Client: The target is the DMP19 C-terminal domain-containing protein, a DNA mimic from Gammaproteobacteria.

Target sequence: MNSEQAFEKSLLALEEKGFDGIREPERVLATIWSVEAEVNNGGFDQLFYNSAGDVAFYAAKALQSIGAYEMAAISQRALDLFGENGPPKDRDVRVEKLEKISEVNEEYLNQLDYDFTEYPDDIIELLSIYVQSNF

Starting minibinder: MSEREKRELRIELLEARLEMLARRREAFRIKREGGDEEEYERAMAEYRRAKERLREVQRRYDKEGLPDDHESPDEEEIREEYERLKR

Folding the sequences together gives this model.
């Protein structure tokens, strides 16, 4: 199974069974897909704003699981803006908190977007290895 | 909302995303190359304005309850969909 097929399977599983009802490899891929998608299309601000942000709390752990340690650290810095428990899973609560966070931290978030989208880890290779071992 | 109105809102969303991506790409290029601080600040200001426009369109899109694709189209996919809808 290639990485694209594994992403599709993981996203469907998340939708059908919820985050707690799926396998760890499916959590990892669904989370990484969502983080990559939103950060590339609008930044961490957009990740936290959109429904895909429901899994954003898991971003750093998911990236660590595949060995993407630099991007995991960047993501953790974004998550830390929400405090100890990270971004709420409930979108309405998360968006309410995000409004103040984004206002105060706009430039910091732009820097994290820059750092993430420079792709300091070879995500393509890391995902290929992870998928081959776990799917 | 009519099917035509849904398509027009989708077009507006894709257009805002393309503009935002173009402005971010330029601002990030200047940052990476170590360009003049004034040039970077102007590019960042344009990028911030494009982000705000995208967020405004996204809020309208979300308010209408239209499906948000969980797939993140890359910029080429966005452009292809935009061109297809504009035909």
């Amino acid at each position: 199974m290639n990485s694209e097929q594994a992403f599709e399977k993981s996203l469907l599983a998340l939708e059908e069974k919820g985050f707690d009802g799926i396998r760890e490899p499916e959590r990892v891929l669904a989370t990484i897909w969502s983080v990559e998608a939103e950060v590339n299309n609008g930044g961490f601000d957009q990740l936290f704003y959109n429904s895909a942000g429901d899994v954003a709390f898991y971003a750093a752990k998911a990236l660590q699981s595949i060995g993407a340690y630099e991007m995991a650290a960047i993501s953790q810095r974004a998550l830390d803006l929400f405090g100890e428990n990270g971004p709420p899973k409930d979108r309405d609560v998360r968006v309410e908190k995000l409004e103040k966070i984004s206002e105060v931290n706009e430039e910091y978030l732009n820097q994290l977007d820059y750092d993430f989208t420079e792709y300091p880890d070879d995500i393509i290779e890391l995902l290929s290895i992870y998928v081959q071992s776990n799917f | 909302m009519s099917e035509r109105e849904k398509r027009e809102l989708r077009i507006e969303l894709l257009e805002a995303r393309l503009e935002m991506l173009a402005r971010r790409r330029e601002a990030f290029r200047i940052k990476r190359e170590g360009g003049d601080e004034e040039e970077y600040e102007r590019a960042m200001a344009e990028y911030r304005r494009a982000k705000e426009r995208l967020r405004e369109v996204q809020r309208r899109y979300d308010k209408e309850g239209l499906p948000d694709d969980h797939e993140s189209p890359d910029e080429e996919e966005i452009r292809e969909e935009y061109e297809r809808l504009k035909r």

Consultant: The structures and binding effects discussed here, however plausible, are computed rather than measured.

Client: What does R24->S/R32->K do in the binder's first helix?

Consultant: It ranks far worse. In the parent, R24 hydrogen bonds to the backbone of target V39 and N40, and R32 forms a salt bridge with E118. Serine probably cannot reach that backbone, but the variant has no reliable pose, and neither mutation can be singled out.

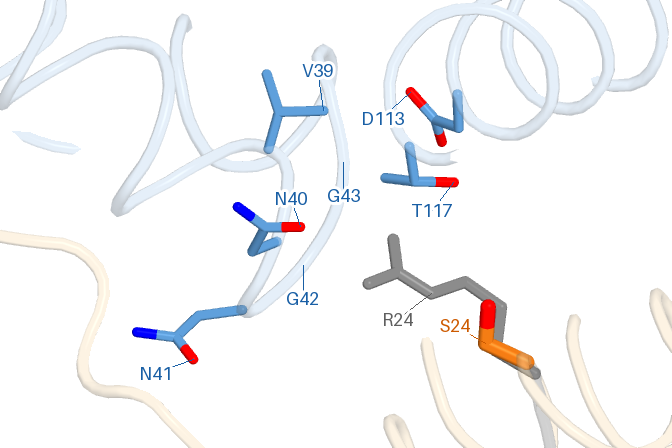
R24->S overlaid on the parent's pose near target V39 and N40, with the old side chain gray, the new one orange and target residues blue. Only one of the repeated predictions is pictured each time, with dashes for its possible hydrogen bonds; the description keeps to bonds found in a majority of the models.

Client: And R17->E/R48->K, one in each of the first two helices?

Consultant: Predicted binding is weaker. R17 only grazes target N41 and Q46, and glutamate finds no lasting partner. K48 keeps arginine's packing against target E106 and adds a salt bridge, yet the binder shifts and R24 stops packing on N40.

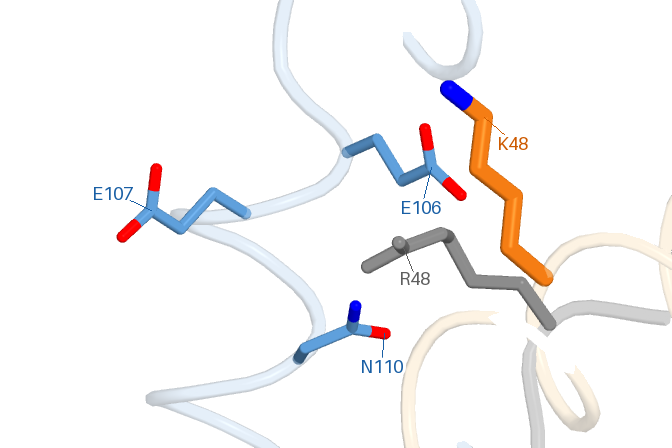
R48->K beside target E106, E107 and N110.

Client: What about K31->R, in the first helix?

Consultant: That is predicted to be neutral. Both side chains lie against target Y114. Arginine adds a hydrogen bond to Q111, with no evident benefit.

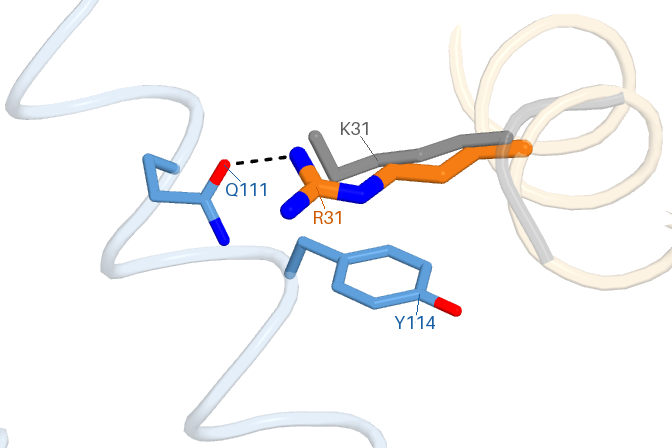
K31->R with target Q111 and Y114.

Client: How does M20->K/K51->Y fare?

Consultant: Predicted affinity is much lower. In the first helix, K20 replaces methionine's packing on target N41 with hydrogen bonds to N41 and Q46. In the second, Y51 engages target D45 and Q46, where lysine made only glancing contacts nearby. The pose moves, so these new bonds may come at the cost of the overall fit.

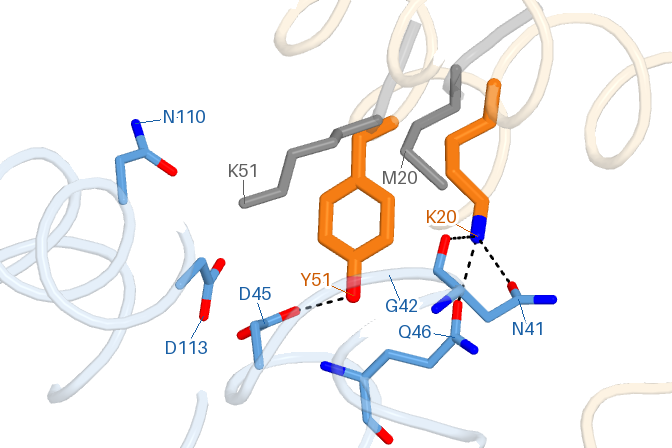
M20->K/K51->Y around target N41, D45 and Q46.

Client: And Q58->V/R59->A, in the second helix?

Consultant: The ranking hardly moves. Binder R59 rests on target Y49, which alanine scarcely reaches. V58 now packs against that ring, whereas glutamine only brushed Q46 and N50, so one contact may replace the other.

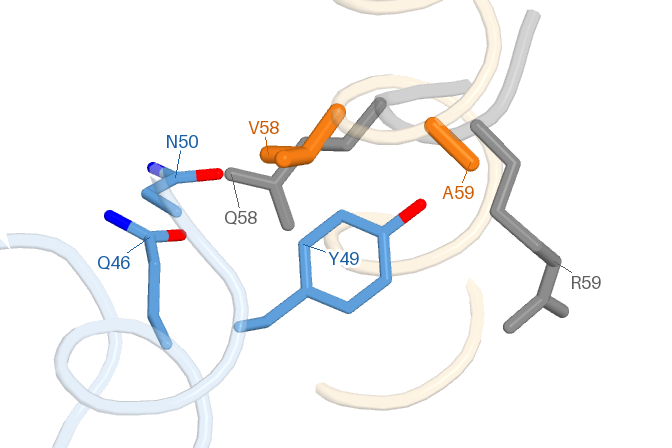
Q58->V/R59->A near target Q46, Y49 and N50.

Client: What happens with D74->N, in the binder's loop?

Consultant: Predicted binding is essentially unchanged. Aspartate has no steady partner, and the uncharged asparagine just skims target N41. The backbone of binder P73 gains a hydrogen bond to N41, but the parent remains the starting design.

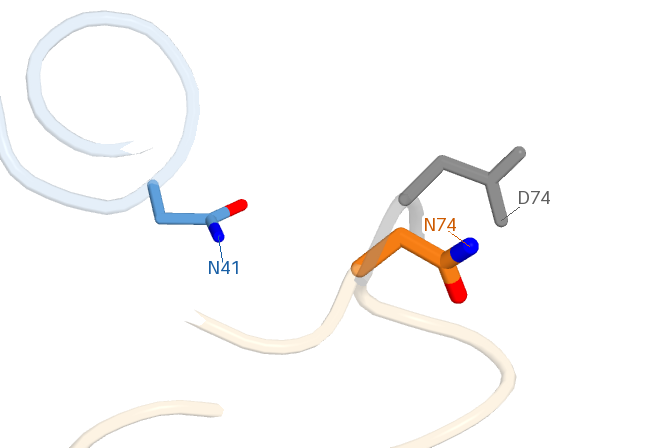
D74->N near target N41.

Client: How about R59->L/E71->D?

Consultant: It ranks about level with the parent. L59 gives up most of the contact with target Y49, and in the loop the shorter D71 draws back from target W33. Neither original contact appears essential.

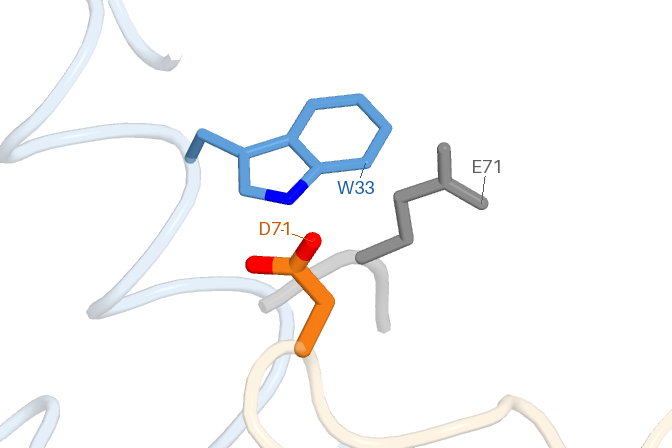
E71->D beside target W33.

Client: What comes of F28->L/K31->R, both in the first helix?

Consultant: The pair is expected to hurt badly. F28 packs against target D113 and Y114, while leucine holds no steady contact. R31 bonds to Q111 but leaves Y114, the pose shifts, and binder R32 loses its salt bridge to E118. Since K31->R alone is neutral, losing the aromatic ring is the likely cause.

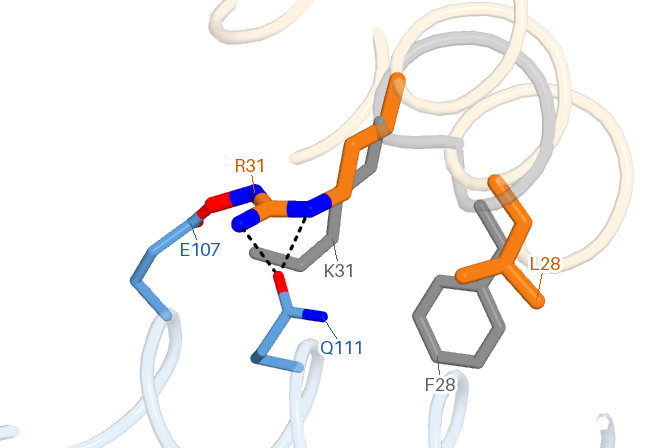
F28->L/K31->R near target E107 and Q111, with the old binder overlaid on the new pose.

Client: And F28->W?

Consultant: Predicted affinity is higher. Tryptophan keeps the packing on target D113 and Y114 and extends it to T117. Taken with the leucine result, this suggests that the patch favors a broad aromatic surface. Elsewhere, binder R17 gains a hydrogen bond to Q46, and D62 to Y49. This variant becomes the parent.

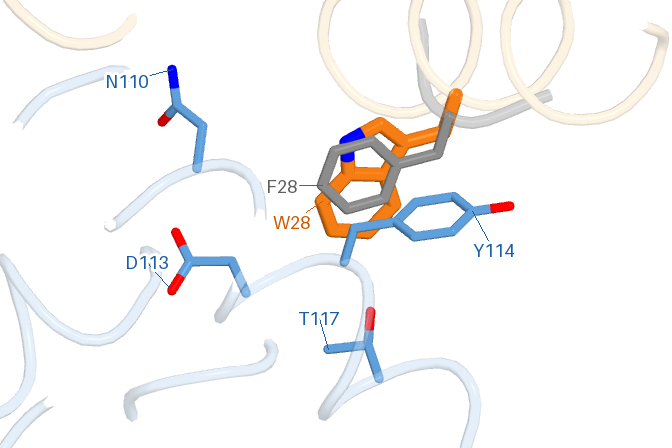
F28->W against target D113, Y114 and T117.

Client: What does R17->H/D74->N do on that background?

Consultant: It is predicted to be beneficial, and both mutations are carried forward. H17 makes the same hydrogen bonds as arginine, to target Q46 and the N41 backbone. N74 again skims N41, and binder P73 again bonds to it. D74->N was neutral on the earlier parent and H17 has no test of its own, so the contacts leave the source of the gain unclear.

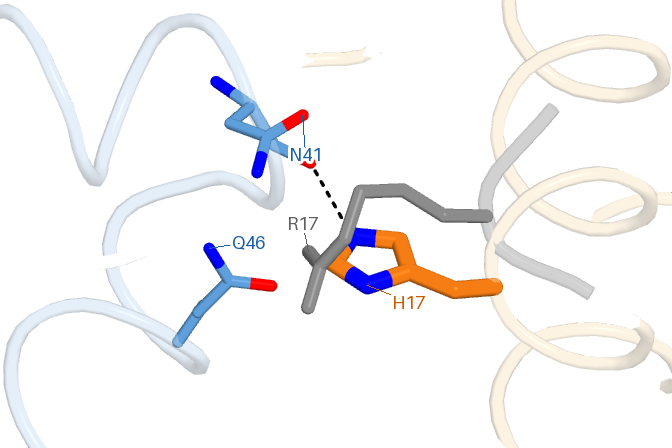
R17->H with target N41 and Q46.

Client: How does K31->R behave in this parent?

Consultant: It is expected neither to help nor to hurt. Here lysine already bonds to target Q111 and lies along Y114, and arginine simply does the same.

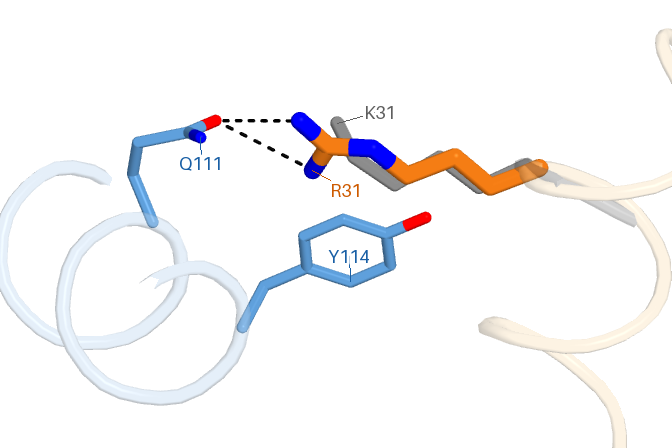
K31->R next to target Q111 and Y114.

Client: And K31->R/H70->P?

Consultant: Predicted affinity stays about the same. R31 again reproduces lysine's contacts. Binder position 70 is in the loop, and neither histidine nor proline engages the target steadily there.

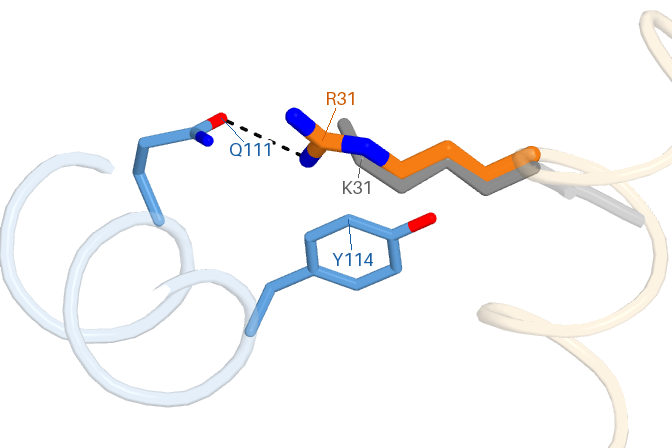
K31->R, from the paired mutation, with target Q111 and Y114.

Client: What about R24->L?

Consultant: That is predicted to be deleterious. Leucine packs on target G42, but its side chain cannot donate arginine's hydrogen bonds to the V39 and N40 backbone. The binder shifts, its R25 takes up bonds to N40 and N41, and its K51 loses one to N110. R24 therefore seems to help fix the pose.

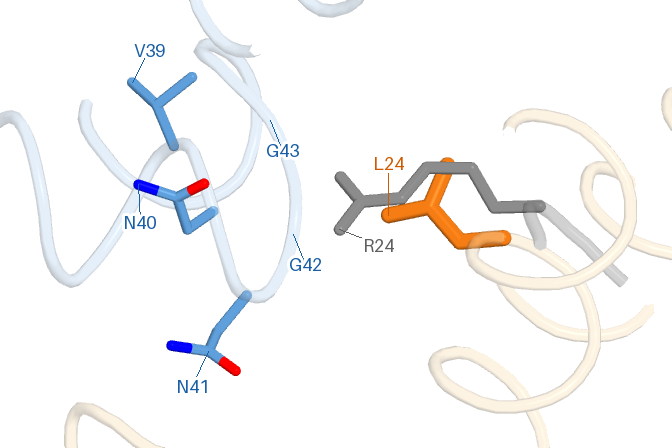
R24->L near target V39, N40 and G42.

Client: And R4->E, near the start of the first helix?

Consultant: It is predicted to make little difference. Neither side chain has a steady target contact, which probably explains why reversing the charge is tolerated.

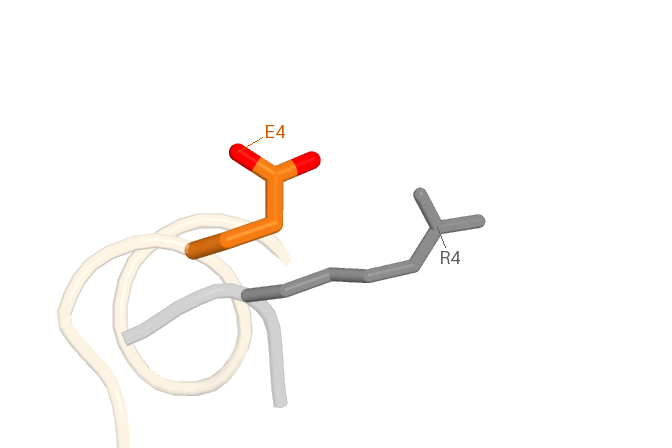
R4->E, with no target residue close enough to show.

Client: How does Y47->R/R55->E do in the second helix?

Consultant: Predicted binding is far weaker, and no dependable pose emerges. In the parent, Y47 only brushes target N110 and D113, while R55 pairs with D45 and packs on Y49. Glutamate facing that aspartate would plausibly be repelled, though R47 may also contribute.

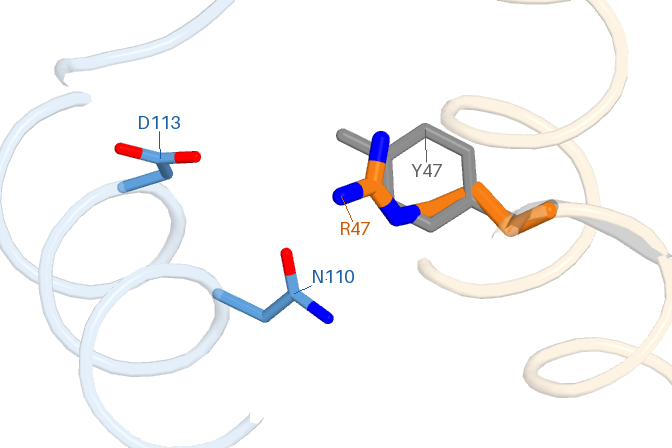
Y47->R overlaid on the parent's pose near target N110 and D113.

Client: And L21->F/D62->A?

Consultant: It ranks worse. In the first helix, F21 packs on target N41 as leucine does. In the second, alanine gives up D62's salt bridge with target R91 and its hydrogen bond to Y49. Binder R24 also loses its bond to V39. The missing carboxylate is a plausible cause, but the bulkier F21 could share the blame.

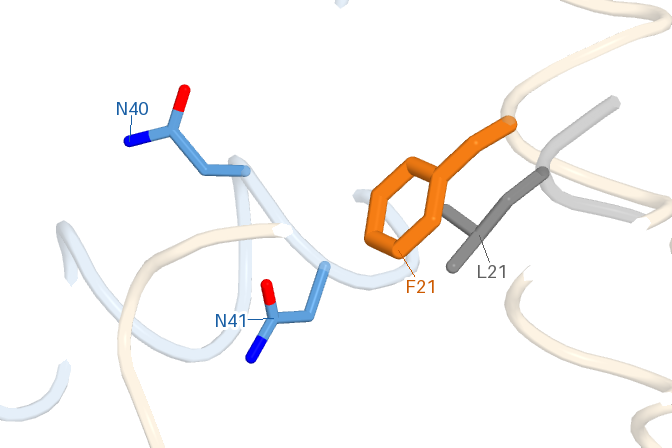
L21->F beside target N40 and N41.

Client: Which design comes out best overall?

Consultant: The one carrying R17->H/F28->W/D74->N. It ranks far better than the start and has a confidently predicted interface.

Its sequence is: MSEREKRELRIELLEAHLEMLARRREAWRIKREGGDEEEYERAMAEYRRAKERLREVQRRYDKEGLPDDHESPNEEEIREEYERLKR

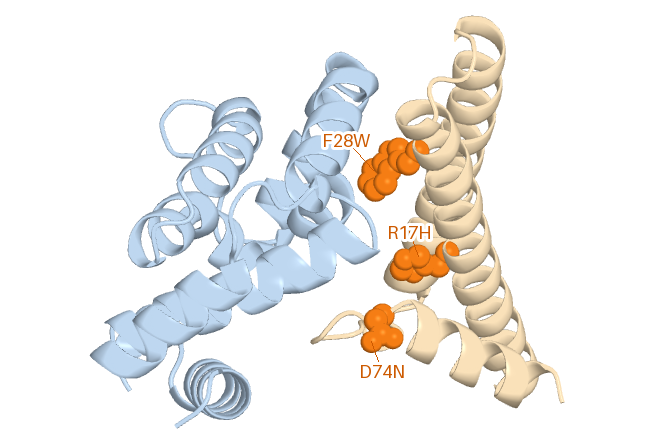
The final complex, with the target pale blue, the binder pale orange and side chains changed from the start as orange spheres.

Client: What does this target want from a binder?

Consultant: The predictions most clearly favor a large aromatic at binder position 28, with tryptophan covering target D113, Y114 and T117, and arginine at 24 to reach the V39 and N40 backbone.

Paired mutations give less direct support for complementary charges: binder R32 against target E118, R55 against D45, and D62 against R91. Around target N41 and Q46, the favored design has a hydrogen-bonding histidine at 17, leucine at 21 and a backbone bond from P73, with asparagine next door at 74. Lysine and arginine serve equally at 31, and positions 4, 59, 70 and 71 tolerate the changes tried.

The predictions argue against leucine at 24 or 28 and, more tentatively, against an acid at 55 or removing the one at 62. Extra polar contacts are not enough in themselves, since every variant here that shifts the pose ranks worse despite gaining some.